# A minibinder for a bacterial GNAT-family acetyltransferase

The target is a bacterial acetyltransferase of the GNAT family.

Target sequence: MSAERYVELALDPMSRVTLRPMTDADRPFLERLYASTREEELRPVPWSDAQKTAFLASQYALQHAHYQQHYDGARFDVIEEDGAPIGRLYLSRGEREIRIVDIALIPSHRGRGIGASLIERVIARARKEGASVTIHVERNNPALRLYERLGFRVEEDRGVYLFLAHSAGRA

Starting binder sequence: MRELTPDEKLAEWHYHRLALVREFNTRPDVTPEDREMYDEVMEIPPEDFDRFREAYDRFIERLRRR

Structure prediction before any mutation:
Amino acid sequence: MSAERYVELALDPMSRVTLRPMTDADRPFLERLYASTREEELRPVPWSDAQKTAFLASQYALQHAHYQQHYDGARFDVIEEDGAPIGRLYLSRGEREIRIVDIALIPSHRGRGIGASLIERVIARARKEGASVTIHVERNNPALRLYERLGFRVEEDRGVYLFLAHSAGRA
Amino acid sequence: MRELTPDEKLAEWHYHRLALVREFNTRPDVTPEDREMYDEVMEIPPEDFDRFREAYDRFIERLRRR
């Protein structure tokens, strides 16, 4: 029962990229990672760096609380390269669906194919389970072209964000 | 009109809250009353999304009248 939302990914054993469950000790990293995805939006705000950091930490805390409330039993991982944290990958299994709750990499590790490789592994797992893969992506997210290249299609356009799905194992 | 899921509400809340921070804190013409309304909107958590959207929409309309 506790593993109903659990998703296990099979990664290439020769890969330098690994996944491990997040712990409370990861919070400073996860706050910095979250901030790296939002800090450009705060660039014009005439706040000190400390004020921006505190605001983004509070935003992370609220997002984290939301995820804990709604995804109990899901697989929330830190992405590591050679043992160093470089991102997060949060997956939740539903009925014939694997939802990508969140995926992010620190700026230095974007654009290297790491995200694409991980998403391909999620698709492969969904194929084995007869499931689709879903994600919500903000309209201006630069990764939209990547999702389209990997076979995701826009299922709903909600203005601020798009709901994307890959048929995977339901094709 | 279909009802938003919790994740969709969180996404809209994040987007609009950040947009409000940016818009409000870069304006030169804010009043003490504007600050009070801004603070009220910013205290609304994502779990109370309907209240957040109503308060956000009202505050944005007020700012646009200027």
């Amino acid at each position: 029962m506790s593993a109903e939302r659990y998703v296990e990914l099979a990664l290439d054993p020769m890969s330098r990229v690994t996944l491990r469950p997040m712990t409370d000790a990861d919070r400073p990293f996860l706050e910095r990672l979250y901030a790296s995805t939002r800090e450009e939006e705060l660039r014009p705000v005439p706040w000190s760096d400390a004020q921006k950091t505190a605001f983004l930490a509070s935003q992370y805390a609220l997002q984290h609380a939301h995820y804990q409330q709604h995804y109990d039993g899901a697989r929330f991982d830190v992405i590591e390269e050679d043992g160093a944290p470089i991102g997060r990958l949060y997956l939740s299994r539903g009925e014939r669906e694997i939802r990508i709750v969140d995926i992010a990499l620190i700026p230095s590790h974007r654009g290297r194919g790491i995200g694409a490789s991980l998403i391909e592994r999620v698709i492969a797992r969904a194929r084995k389970e007869g499931a689709s893969v879903t994600i919500h992506v903000e309209r201006n997210n630069p990764a939209l072209r990547l999702y389209e290249r990997l076979g995701f299609r826009v299922e709903e356009d909600r203005g601020v964000y798009l709901f994307l799905a890959h048929s995977a194992g339901r094709a | 009109m279909r009802e938003l899921t919790p994740d969709e509400k969180l996404a809209e809340w994040h987007y609009h809250r950040l947009a409000l921070v940016r818009e409000f804190n870069t304006r030169p013409d804010v009043t003490p009353e504007d600050r009070e309304m801004y603070d009220e909107v910013m205290e609304i958590p994502p779990e109370d999304f309907d209240r957040f959207r109503e308060a956000y929409d009202r505050f944005i309309e007020r700012l646009r009248r200027r």

All structures and binding effects described here are computed predictions, and none has been measured.

## Binder helix 2 and the first half of helix 1

Y38K/M42I, in the binder's second helix, is predicted to weaken binding. M42 rests against the target's F55, and Y38 grazes target W47; neither replacement keeps a steady contact. Binder R22 gains a hydrogen bond to the backbone of target E41, but the starting sequence remains the parent. The shorter isoleucine may fail to reach F55, although the two substitutions cannot be judged separately.

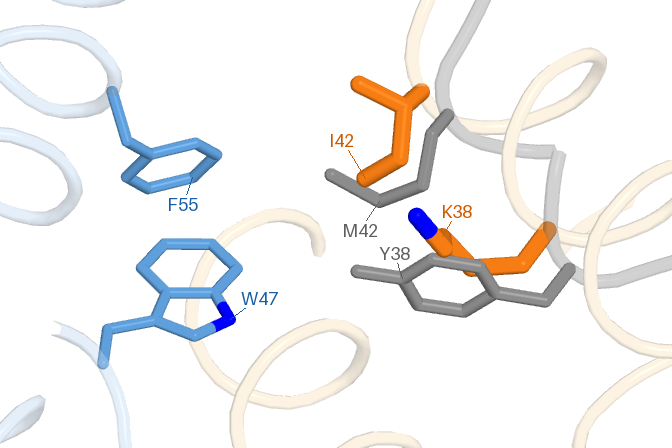
M42I and Y38K near target W47 and F55, with old side chains in gray, new ones in orange and target residues in blue. Each close-up shows one of several predicted models, with close polar atoms joined by dashes; the text follows the consensus of the predictions, so the two can differ.

H14Q, midway along binder helix 1, is computed to be favorable and gives the new parent sequence. Histidine both packs against target Y34 and hydrogen-bonds to it, whereas glutamine keeps only the hydrogen bond. A flexible amide may fit here more easily than a rigid ring, but the contacts alone do not explain the gain.

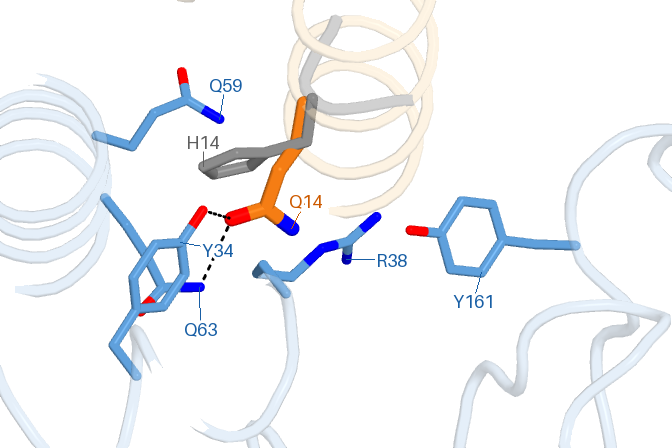
H14Q with target Y34, R38, Q59, Q63 and Y161.

P6E, near the start of helix 1, leaves predicted binding about the same. Glutamate lies against target H70 as proline does, and its charge finds no salt-bridge partner. Binder W13 loses its contact with target Q59 at no evident cost. The parent keeps P6.

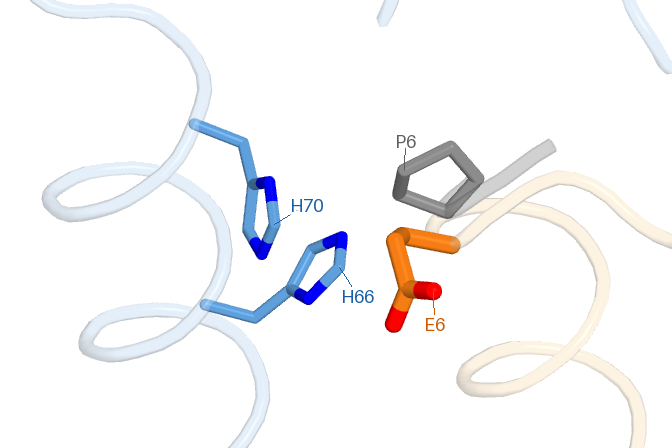
P6E beside target H66 and H70.

At the same position, P6S is predicted to be harmless. The small serine only brushes target H66 and H70. Elsewhere, the backbone of binder Q14 gains a hydrogen bond to target Q59, while W13 loses that neighbor. Close packing on H70 appears dispensable, and the parent is unchanged.

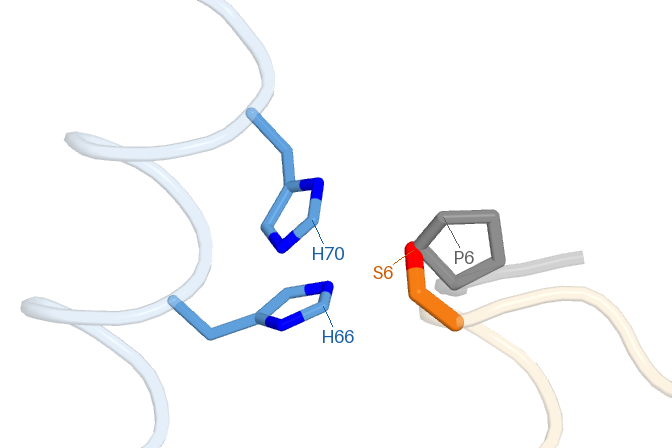
P6S beside target H66 and H70.

Y38F is computed to be neutral and is not adopted. Removing the hydroxyl from this helix 2 residue ends its faint contact with target W47. That contact therefore seems an unlikely reason for the loss with Y38K/M42I, leaving M42I or the change from an aromatic ring to lysine as possible causes.

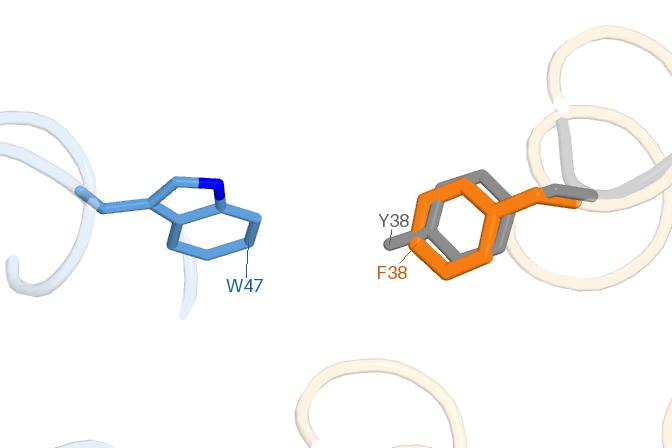
Y38F near target W47.

Q14A makes little difference to predicted binding. Alanine cannot form glutamine's hydrogen bond to target Y34 and makes only glancing contact with Y34 and Q59. The advantage of H14Q may thus owe more to removing histidine than to anything the amide adds. Q14 stays in the parent.

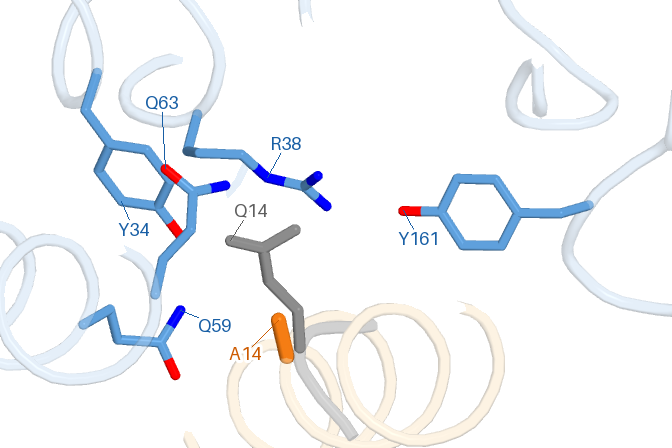
Q14A with target Y34, R38, Q59, Q63 and Y161.

## Helix 1, from the W47 loop to the target's strands

N25A, toward the far end of binder helix 1, is predicted to be harmful. Asparagine lies against W47 in a target loop, while alanine touches V45 of that loop instead. Binder W13 also loses target Q59, but that happens in neutral designs too. The likelier cause is that a methyl group cannot reach the tryptophan ring, and N25 is retained.

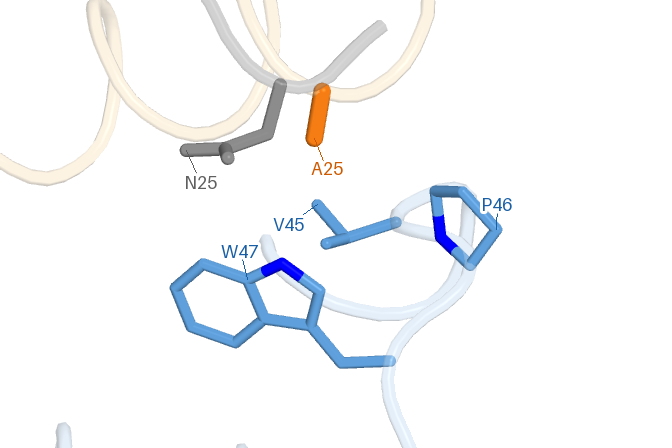
N25A next to target V45, P46 and W47.

With Q14V, predicted binding is essentially unchanged. Valine gives up the hydrogen bond to target Y34 and sits loosely among Y34, R38 and Q59. As with alanine, a small nonpolar side chain is tolerated without benefit, so the parent keeps glutamine.

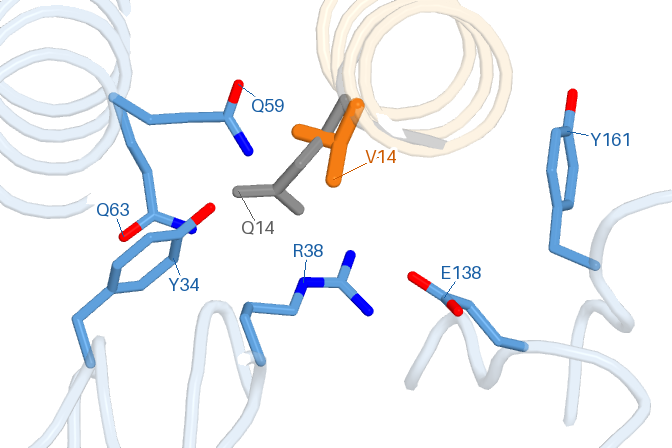
Q14V with target Y34, R38, Q59, Q63, E138 and Y161.

R2K/R22F is computed to be unfavorable and is dropped. In the binder's N-terminal loop, lysine preserves R2's salt bridge to target E156 and adds a backbone hydrogen bond with target R158. In helix 1, phenylalanine trades R22's salt bridge to target E41 for packing on P44, while still touching V45. The lost charge pair is a plausible cause, though neither substitution is tested alone.

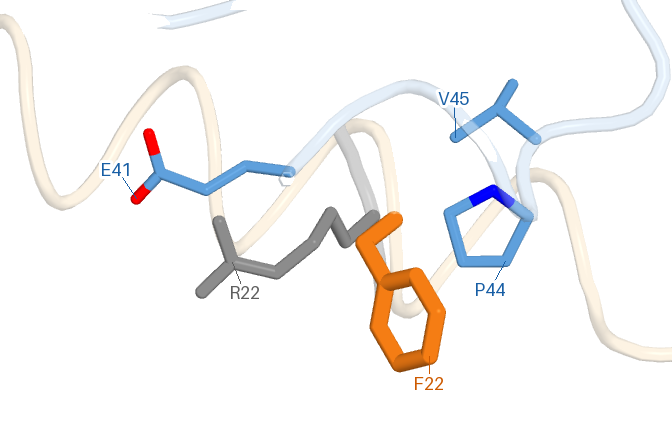
R22F near target E41, P44 and V45.

Y15F is predicted to have no appreciable effect. The ring still rests on target V160 and now meets E138 as well, while contact with target Q59 shifts from binder W13 to Q14. The hydroxyl seems unnecessary for this largely nonpolar contact. The parent keeps Y15.

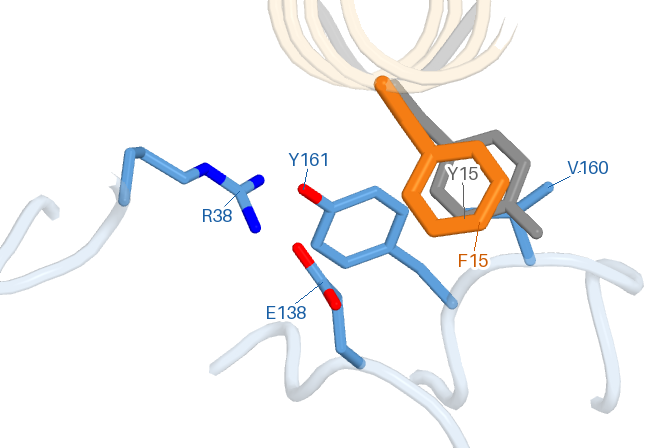
Y15F with target R38, E138, V160 and Y161.

## The face toward target Y34, R38 and F55

D7H/L18F, both in helix 1, is predicted to strengthen binding and becomes the parent sequence. L18 sits against target R38, L42 and F55; the larger phenylalanine keeps these and extends to E41, L56 and Q59, apparently filling this space between target helices more fully. D7 hydrogen-bonds to target H66 and Y71 and forms a salt bridge with R99, whereas histidine packs against the strand residues V101 and H136. The binder's P6 backbone now hydrogen-bonds to target H66, and binder P46 packs against it. This design does not separate the two contributions.

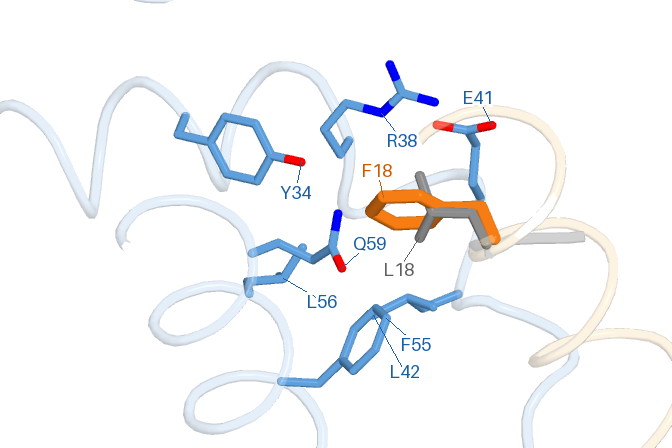
L18F among target Y34, R38, E41, L42, F55, L56 and Q59.

For K9R/Q14H/H16L/V21A, the prediction is much weaker binding, and the parent stands. Neither R9 nor L16 holds a target contact, and their predecessors make little or none. H14 hydrogen-bonds to target Y34 and R38, yet it restores a residue that fared less well than glutamine earlier. V21 fits against target V45, W47 and F55, of which alanine retains only F55. The returning histidine and the lost hydrophobic packing could both contribute.

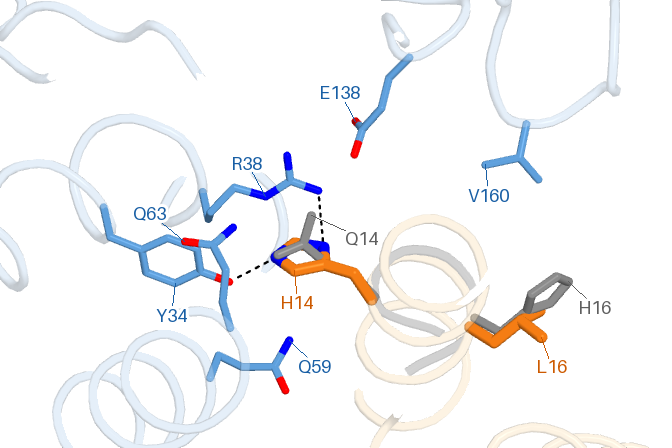
Q14H and H16L with target Y34, R38, Q59, Q63, E138 and V160.

E12R/Q14F/Y15E/E47R is computed to be strongly unfavorable and is discarded. E12 packs on target Y161, while arginine hydrogen-bonds to the backbone of target R158 and brings like charges together. F14 leaves target Y34 and R38 for Q59 and Q63, and E15 sets a charge against hydrophobic V160. In a binder loop, R47 loses the hydrogen bond to target H66 and the packing on H66 and Q69 that E47 provides. Binder E8 gains a salt bridge to R158 but slips off Y161. No single change can be blamed.

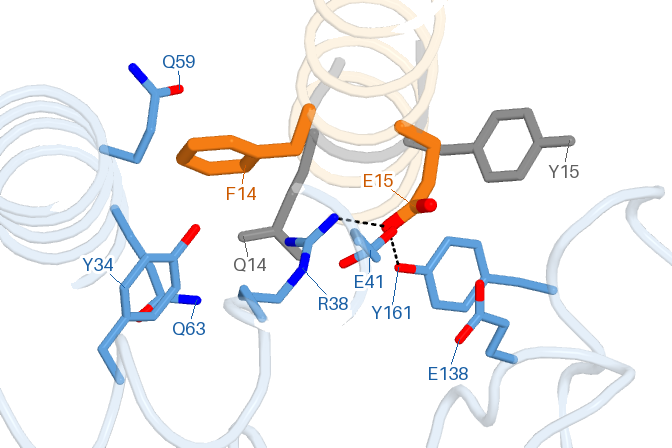
Q14F and Y15E with target Y34, R38, E41, Q59, Q63, E138 and Y161.

L4R/Q14I/Y15W/T26G is predicted to be very harmful, and the binder adopts a different pose. R4, I14 and G26 have no lasting target contacts, and W15 only skims target V160. In the parent, Q14 engages target Y34 and R38, while L4 and T26 touch lightly at opposite ends of the interface. With the whole binder repositioned, these losses could be consequences as much as causes. The design is not carried forward.

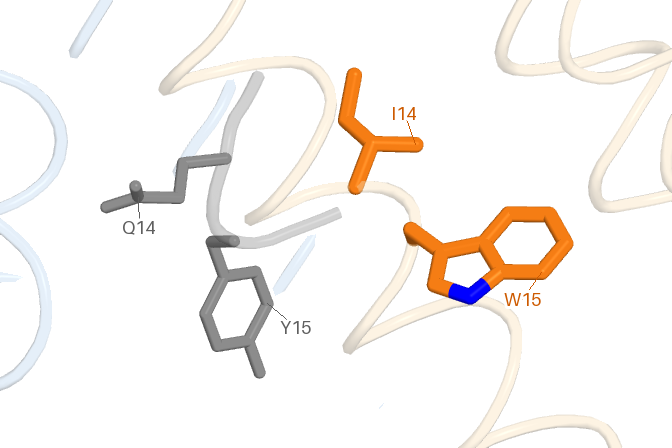
Q14I and Y15W, with the old binder laid onto the new pose and no target residue close enough to draw.

## The face toward target H136 and Y161

E8G/F18L is predicted to weaken binding, so the parent is kept. E8 hydrogen-bonds to target H136 and packs on H136 and Y161; glycine scarcely contacts either and also tends to destabilize helices. Leucine at 18 gives up target E41, L56 and Q59. New contacts, including binder L4 with target Y161 and Q14 with target Q63, do not compensate. The result fits a benefit from F18, but E8G prevents a clean test.

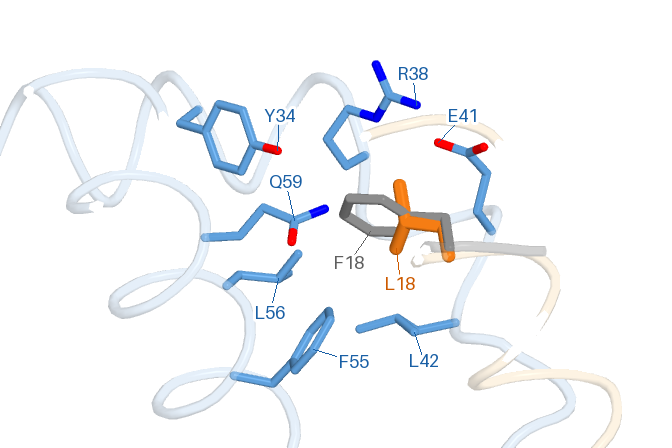
F18L among target Y34, R38, E41, L42, F55, L56 and Q59.

A11I/R17T/P46L/R65S is computed to be helpful and supplies the new parent sequence. A11 touches only target Y161, whereas isoleucine also reaches H136 and E138, plausibly covering the strand surface better. T17 exchanges arginine's hydrogen bond to target Q59 for packing on F55, and binder Q14 now hydrogen-bonds to Q59's side chain and backbone while losing its packing on Y34 and R38. Binder L46 rests on target H66 as proline does, and position 65, in helix 3, stays clear of the target. The gain belongs to the combination.

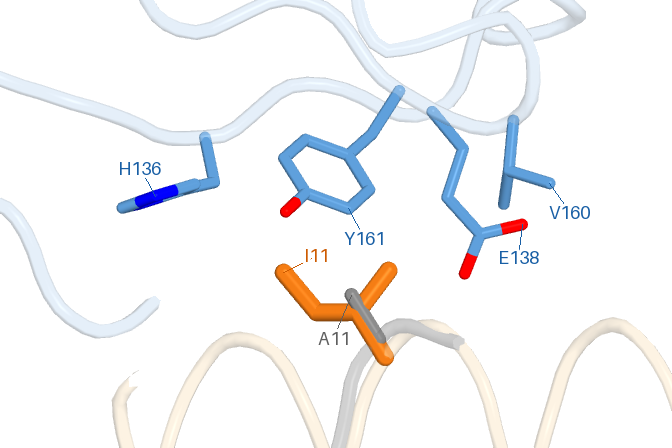
A11I against target H136, E138, V160 and Y161.

On its own, E8F is computed to be unfavorable and is not kept. Phenylalanine still packs against target H136 and Y161 but cannot hydrogen-bond to H136. Although the substitution removes a negative charge near target E156, that polar contact appears to be worth more than any relief from repulsion.

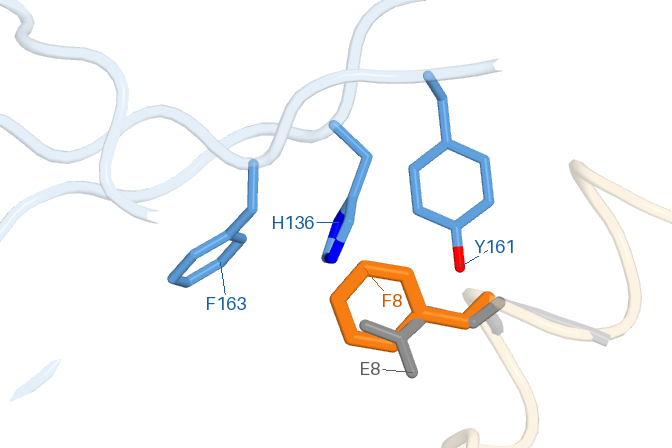
E8F next to target H136, Y161 and F163.

R2K/E8K/V21N/Y38L is predicted to weaken binding greatly, leaving the parent in place. K8 forms a salt bridge with target E156 but loses the hydrogen bond to H136. K2 no longer pairs with E156, perhaps because K8 takes that partner. N21 puts a polar amide against target W47 and F55 and loses V45, while L38 is out of contact. Binder H7 also loses its packing on target Y67. Several of these changes may share the cost.

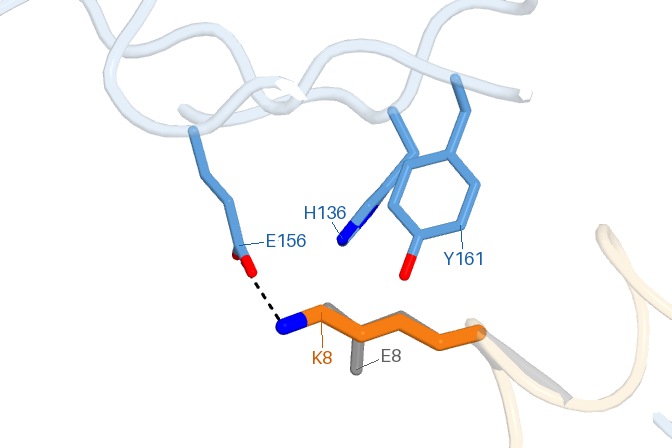
E8K next to target H136, E156 and Y161.

## The interface as a whole

The best design carries D7H/A11I/H14Q/R17T/L18F/P46L/R65S. It is predicted to bind far better than the starting sequence, and its interface is modelled with confidence.

Final binder sequence: MRELTPHEKLIEWQYHTFALVREFNTRPDVTPEDREMYDEVMEIPLEDFDRFREAYDRFIERLRSR

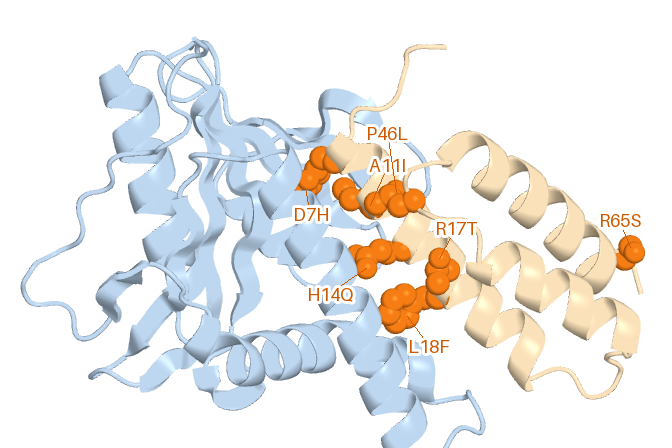
The final complex, with the target in pale blue, the binder in pale orange and side chains that differ from the start as orange spheres.

The predictions favor a binder whose first helix carries most of the interface. They favor a large hydrophobic side chain at 18, where phenylalanine lies among target R38, L42, F55 and L56, with valine at 21 against V45, W47 and F55 and threonine at 17 beside F55. Against the target's strands, the favored residues are H7 at V101 and H136 and I11 at H136, E138 and Y161. Support for all of these comes from combined substitutions.

Single substitutions give firmer guidance. Binder position 8 prefers glutamate, which hydrogen-bonds to target H136, over phenylalanine. Position 25 prefers asparagine, which reaches target W47, over alanine. At 14, glutamine is favored over histidine, with alanine and valine doing about as well. Position 6 accepts proline, glutamate or serine, and positions 15 and 38 accept either tyrosine or phenylalanine.

The predictions argue against giving up the H136 hydrogen bond or the packing on W47. Less certainly, they discourage making position 21 smaller or polar, placing a charge against target V160, and losing binder M42's contact with F55 or the salt bridges from binder R2 and R22 to target E156 and E41.